The starting design was a 115-residue nanobody set against a phosphopantetheine-binding protein from Paenibacillus sp. FSL R7-269, of which the target sequence may be a single domain.

Target: LSQMQSRYEGAGNETEEKLAEIWSRLLGIEQIGIHDDFFELGGHSLKAAQLVSQVRKVLGADIKVKEVFEHSTIHQLSGWISGLERKDDTGTGLSPAPYQPYYTA

Starting nanobody: QVQLQESGGGLVQPGGSLRLSCAASGSISDILRTGWYRQPPGKQREWVATISSGGTTNYADSVKGRFAISRDNAKNTVYLQMNDLKPEDTAVYYCNAWDYISKSWGQGTQVTVSS

Predicted starting complex, target first:
Amino acid sequence: LSQMQSRYEGAGNETEEKLAEIWSRLLGIEQIGIHDDFFELGGHSLKAAQLVSQVRKVLGADIKVKEVFEHSTIHQLSGWISGLERKDDTGTGLSPAPYQPYYTA
Amino acid sequence: QVQLQESGGGLVQPGGSLRLSCAASGSISDILRTGWYRQPPGKQREWVATISSGGTTNYADSVKGRFAISRDNAKNTVYLQMNDLKPEDTAVYYCNAWDYISKSWGQGTQVTVSS
């Protein structure tokens, strides 16, 4: 089957796991790969606003709808959120925990 | 409203290359994402590639490594460089642009890959 979707790749860290759970709930899709595109899976501006609210609630990250359009896969959005943690060392915003990621084995 | 005009389609042999253009006009400052889609004969429109206003690109697996999306901000134009074309790439190619509220579509340009 020639499919136009990205190959499945599961979450590689806690942020990606939580994003996959949020996306699954909002989009009604049980298995979402980290390279699947939010807007190609049925997302739109209203669902992007809901995603922003859930990211704040679940991850403590304050992102905007614009960033969902800019970083429209789980992998990309996770990388953006990690970048906010580094920016918090130089300005206002969410402060990351000390360098101790939860999913390193 | 954003207006989009595609160009660059045509007839090409397998293995050949084409570059499609999507020129945007009107309310272009609100564009957050521009994409290319295609509709093969007798099939539904399918996604090909996207580029965000910040330059992040994503591709469908079927075109990854062969197609490249890019943007020229001075010309308000998004390009799709298509290399190593195959008969399966035959389709009408459309661009779209997303803003916060809606998306706008171009009229399409025909690409035919045939010997």

All structures and binding effects here were computed, so they are plausible guesses rather than measurements. Numbering runs sequentially along each chain and follows no antibody scheme.

The nanobody's CDR2 gathered around the target's Glu70, a helical residue that hydrogen-bonded to the binder's Ser52, Ser53 and Gly54 backbone. In CDR1, Arg33 formed salt bridges with the target's Asp37 and Glu40. It also lay against the target's Phe39 and Phe69, as did Trp98 of CDR3, while nearby Tyr100 reached the target's Ser45 and Val65. Framework residues Tyr37 and Trp47 covered the target's Glu40.

The first design, Ser52 to Ala in CDR2, behaved in the prediction as an improved binder. Alanine gave up the hydrogen bond to the target's Glu70 but still rested against it, and the backbone of the binder's Gly55 and Thr56 now bonded to that glutamate. Removing the hydroxyl probably let the loop settle around the carboxylate. Ala52 was carried forward.

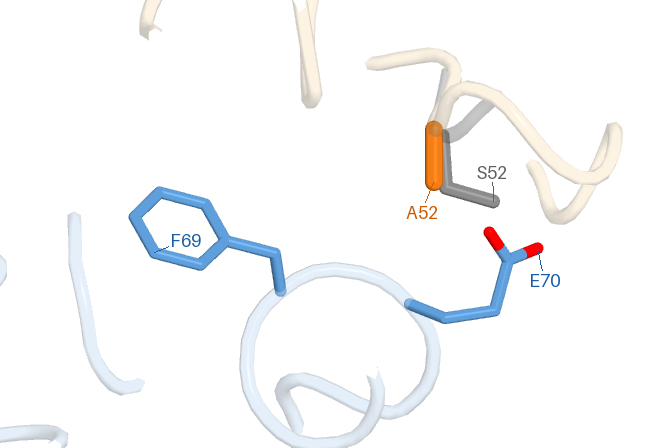
Ser52 to Ala beside Phe69 and Glu70, with the old side chain gray, the new one orange and target residues blue. Here and below, any dashes link polar atoms that lie close in one sampled model; the text counts only contacts that most of the models share.

When the binder took on Thr56 to Asn and Tyr100 to Val, its predicted engagement was impaired relative to the best design so far. Asn56 traded threonine's hold on the target's Glu70 side chain for hydrogen bonds to that residue's backbone and to His71. Val100 kept the backbone bond to the target's Ser45 but no longer reached Val65. Either mutation could have been responsible.

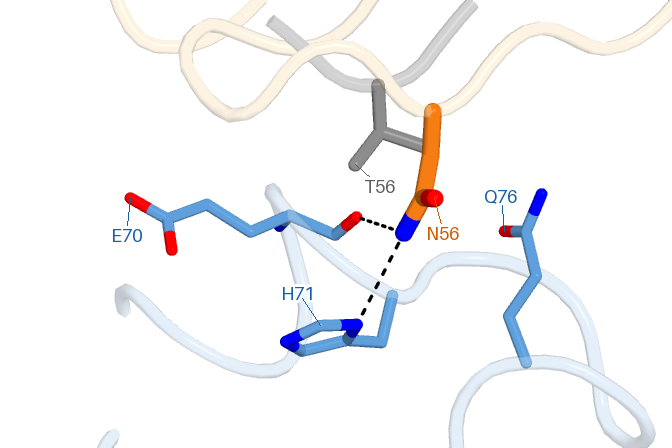
Thr56 to Asn, with the target's Glu70, His71 and Gln76.

Applied together, Arg33 to Asn and Ala52 to Lys were predicted to be severely detrimental. No reliable pose emerged, so I could reason only from the old contacts. Asparagine could not replace the salt bridges to the target's Asp37 and Glu40, and lysine was probably too long for alanine's place.

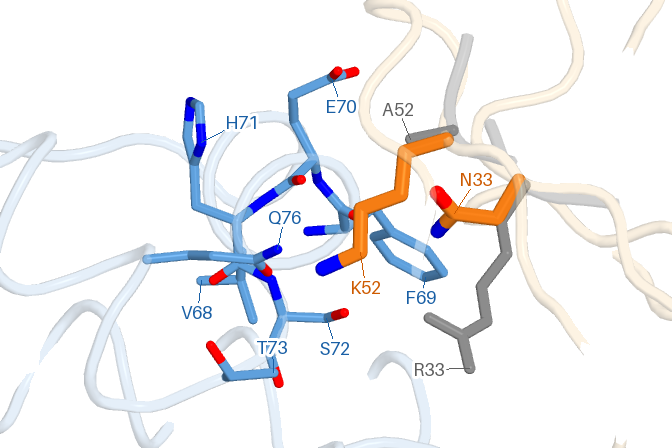
Arg33 to Asn and Ala52 to Lys, laid onto the earlier pose near the target's Phe69, Glu70 and Ser72.

The Ser53 to Gly design was modelled as equivalent to the best design so far and was not kept. With Ala52 in place, this CDR2 serine only grazed the target's Glu70, as did glycine, so its side chain apparently contributed little.

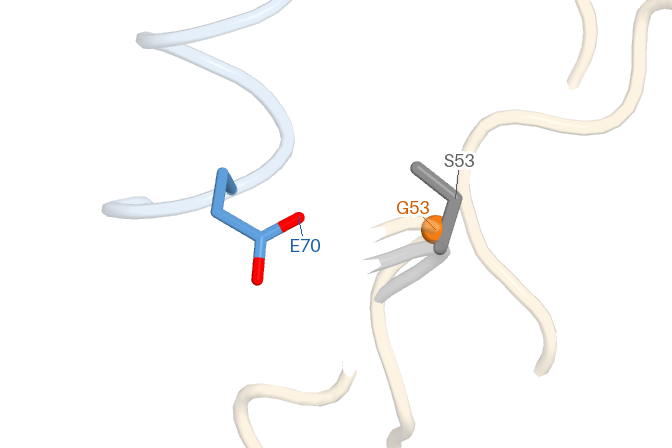
Ser53 to Gly beside the target's Glu70.

With Thr57 to Ser and Asn58 to Tyr in CDR2, engagement was expected to weaken. Asn58 had hydrogen-bonded to the target's Gln76, whereas tyrosine leaned on Gln76 and His71 and bonded to the histidine. The binder's position 57 made little contact either way. The nanobody sat differently, perhaps to accommodate the ring.

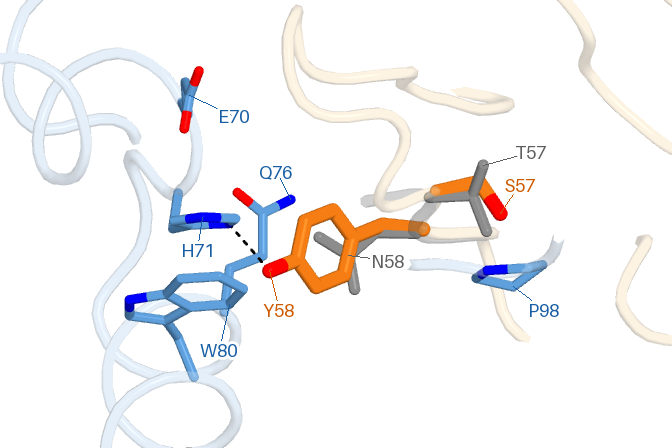
Thr57 to Ser and Asn58 to Tyr near the target's His71, Gln76 and Pro98, with the old binder laid onto the new pose.

Leu32 to Val with Ala52 to Arg was predicted to be very damaging, and the binder could not be placed with confidence. Leu32 of CDR1 had rested on the target's Phe69, which a shorter valine might miss. Arginine's charge would suit the target's Glu70, but I suspect there was no room for it.

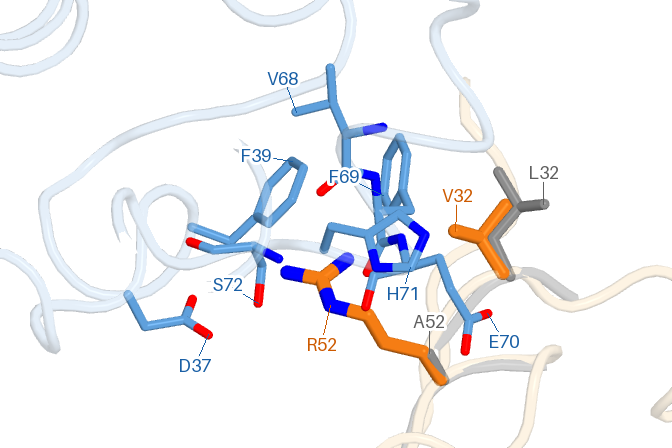
Leu32 to Val and Ala52 to Arg, laid onto the earlier pose near the target's Phe39, Phe69 and Glu70.

The design combining Ser53 to Arg and Tyr100 to Val came out as a much poorer predicted binder. Arg53 hardly met the target's Glu70 despite the opposite charge, and Val100 again lost the packing on the target's Val65. In the framework, Asp61 gained a salt bridge to the target's Arg7, but Lys64 brought a like charge close to it. Lost packing and repulsion may both have mattered.

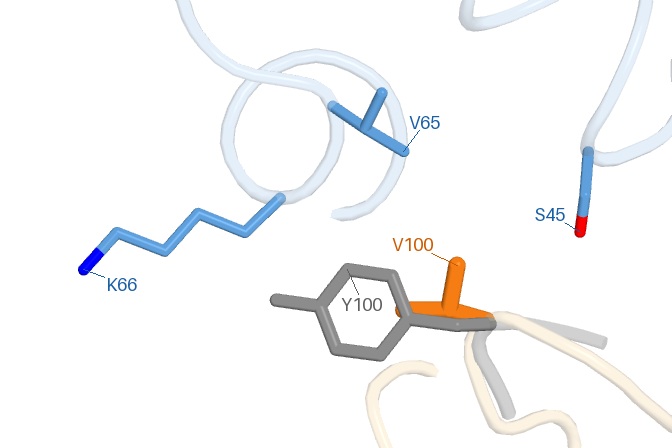
Tyr100 to Val, with the target's Ser45, Val65 and Lys66.

Once the binder took on Thr56 to Pro, its computed engagement fell sharply, leaving no trustworthy pose. Threonine had held the target's Glu70 through both side chain and backbone. Proline has neither a hydroxyl nor an amide hydrogen, and its ring may also have distorted the turn.

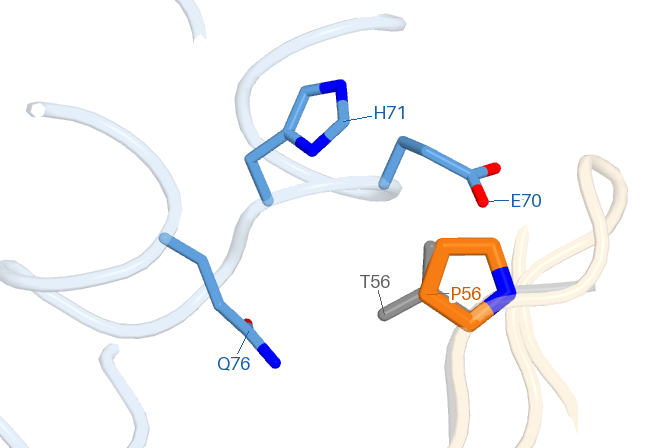
Thr56 to Pro, laid onto the earlier pose by the target's Glu70, His71 and Gln76.

Returning Ala52 to Ser while changing Trp98 to Gln was predicted to be strongly detrimental. Serine regained its bond to the target's Glu70, but the backbone bonds from the binder's Gly55 and Thr56 disappeared. Tryptophan had covered the target's Phe39, His44 and Phe69, while glutamine only brushed the phenylalanines, which plausibly added to the cost.

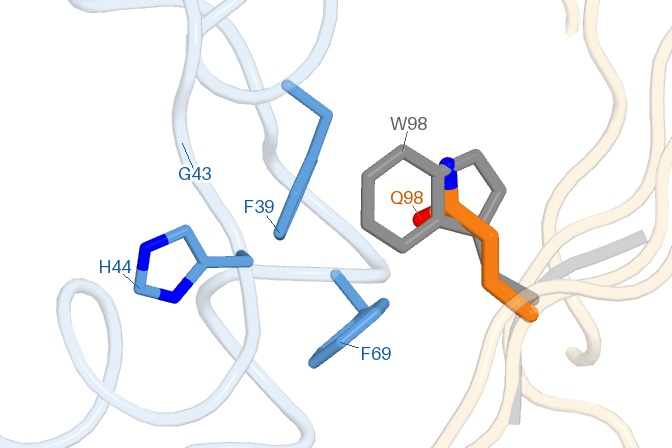
Trp98 to Gln, with the target's Phe39, His44 and Phe69.

Ala52 to Val, on its own, gave a badly compromised binder in the prediction, with no dependable pose. Alanine's methyl had sat directly against the target's Glu70, and even a modest branched side chain seemed too much there. That reading also fitted the lysine and arginine designs.

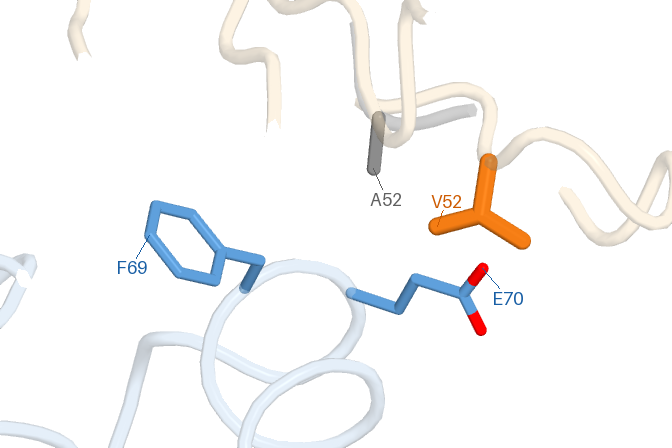
Ala52 to Val beside the target's Phe69 and Glu70.

With Thr56 to Asn and Tyr59 to Gly, predicted engagement was enhanced. Asn56 again bonded to the target's Glu70 backbone and His71, and lay against Gln76. The binder's Thr57 backbone picked up the target's Gln76, while Asn58 left it for the backbone of the target's His35. Neither residue at binder position 59 made steady contact, so any effect of glycine was probably indirect. The credit could not be divided, and both mutations were carried forward.

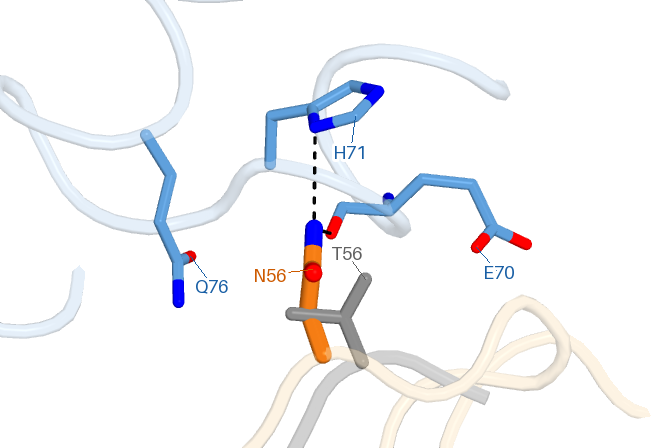
Thr56 to Asn among the target's Glu70, His71 and Gln76.

Applied to this binder, Ile101 to Asp in CDR3 was predicted to be neutral and was not retained. Both residues merely skimmed the target's Ser45, which probably explains why exchanging a hydrophobe for a charge mattered so little.

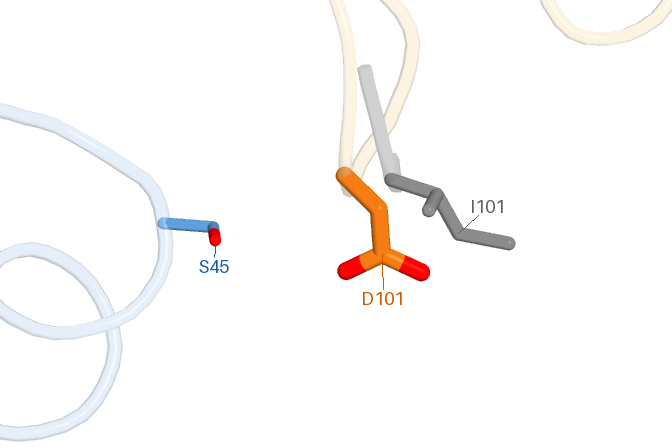
Ile101 to Asp near the target's Ser45, with the old binder laid onto the new pose.

The Trp98 to Arg design was modelled as a better binder. Tryptophan had contacted the target's Phe39 and Phe69, and arginine kept only Phe39, but the pose shifted. The binder's Arg33 lost its salt bridge to the target's Glu40 and bonded to the Phe69 backbone. Meanwhile the binder's Asn58 bonded to the target's Asp37, and Asp61 to the target's Arg7 backbone. The benefit seemed to come from this reseating, and Arg98 joined the best design so far.

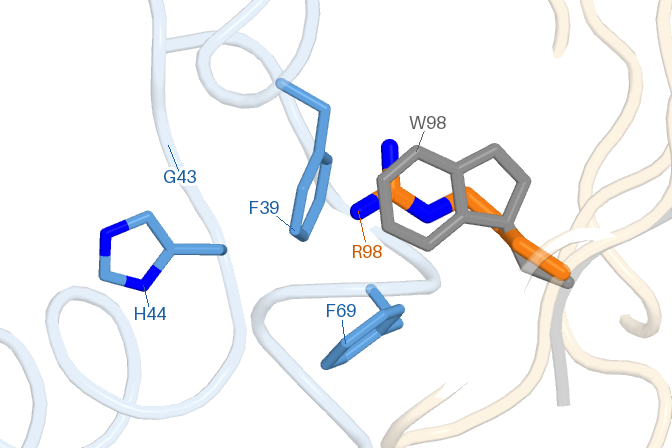
Trp98 to Arg near the target's Phe39 and Phe69, with the old binder laid onto the new pose.

When the binder took on Tyr100 to Gly, its engagement was expected to suffer greatly. By now the tyrosine lay across the target's Val65, Lys66 and Phe69. Glycine lost that packing and the backbone bond to the target's Ser45, and the pose moved, suggesting that the ring anchored CDR3.

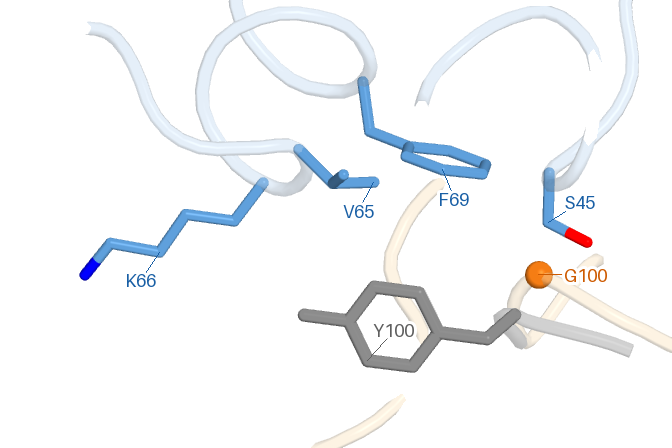
Tyr100 to Gly, with the target's Ser45, Val65, Lys66 and Phe69.

Tyr100 to Phe was predicted to be detrimental. Phenylalanine kept all of tyrosine's contacts, so the local picture did not explain the result. The pose shifted, however, and the backbones of the binder's Gly55 and Asn56 let go of the target's Glu70 as Ser53 bonded to it. The cost may therefore have been paid in CDR2.

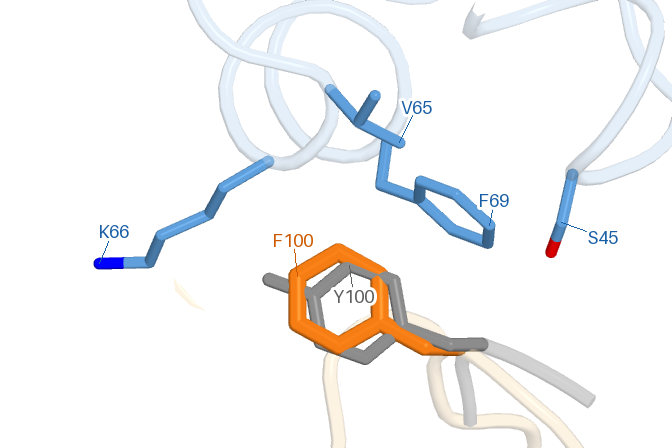
Tyr100 to Phe, with the target's Ser45, Val65, Lys66 and Phe69.

The design with Thr57 to Ile and Tyr100 to Leu behaved as a weaker binder in the prediction. Leucine preserved tyrosine's contacts, but Ile57 lost the backbone bond to the target's Gln76 and the packing on its Tyr103. In the shifted pose, the binder's Ser53 gained a bond to the target's Glu70 and the Asn56 backbone lost its own. Neither mutation could be blamed alone.

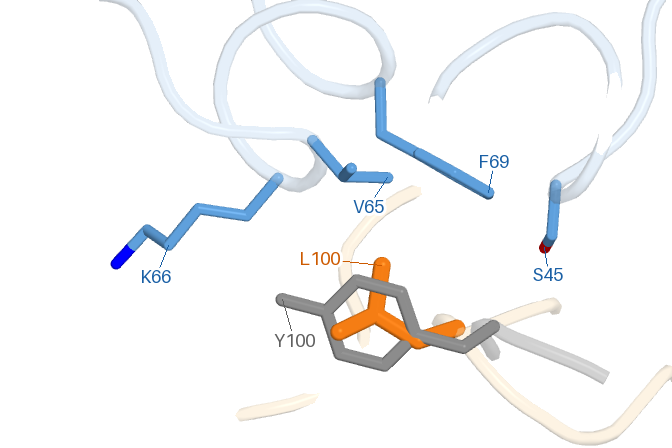
Tyr100 to Leu, with the target's Ser45, Val65, Lys66 and Phe69.

With Asn56 to Gly, computed engagement was heavily impaired. Asparagine had tied together the target's Glu70, His71 and Gln76, whereas glycine made no lasting contact, and neighboring Gly55 also lost its bond to the glutamate. The side chain probably both gripped the target and steadied the turn.

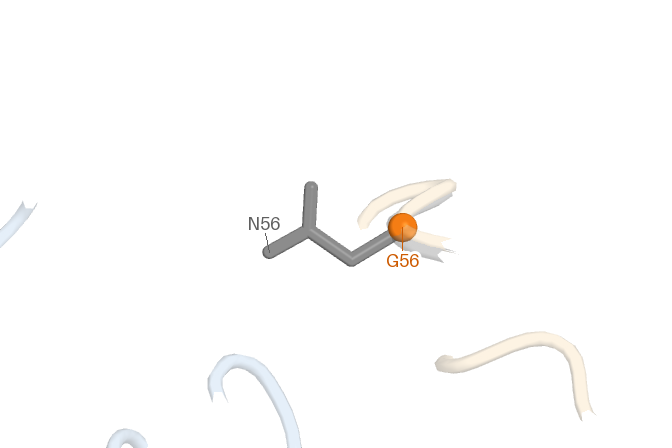
Asn56 to Gly, with the old binder laid onto the new pose.

The best design overall carried Ser52 to Ala, Thr56 to Asn, Tyr59 to Gly and Trp98 to Arg. It was predicted to bind far better than the start, with a confidently modelled interface.

Final nanobody: QVQLQESGGGLVQPGGSLRLSCAASGSISDILRTGWYRQPPGKQREWVATIASGGNTNGADSVKGRFAISRDNAKNTVYLQMNDLKPEDTAVYYCNARDYISKSWGQGTQVTVSS

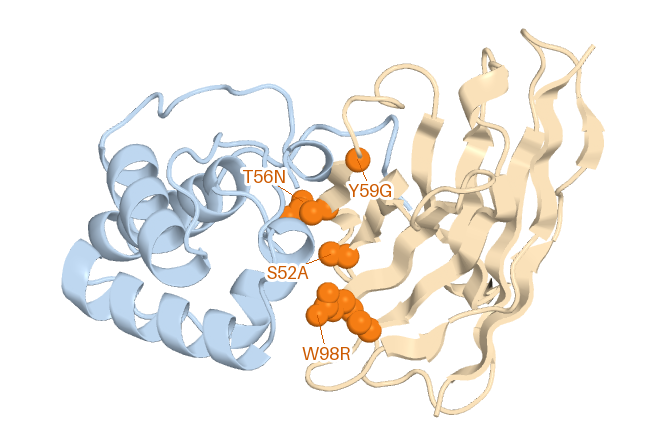
The final complex, with the target pale blue, the binder pale orange and the side chains that differ from the start as orange spheres.

Against this target, the predictions favored a CDR2 that cups the target's Glu70 with the backbone of binder residues 54 to 56. That went with a small alanine at 52, a hydrogen-bonding side chain such as asparagine at 56, and Thr57 and Asn58 left in place, with glycine accepted at 59. The binder's Leu32 and Arg33 stayed on the target's Phe69, the arginine also pairing with the target's Asp37, while framework Tyr37 and Trp47 covered the target's Glu40. In CDR3, the predictions preferred arginine at 98 against the target's Phe39, and tyrosine at 100, even over phenylalanine, across the target's Val65, Lys66 and Phe69. Binder positions 53 and 101 offered no gain in the mutations tried. The changes to avoid were bulk at 52, proline or glycine at 56, a small residue at 100, and anything that drew the CDR2 backbone away from the target's Glu70.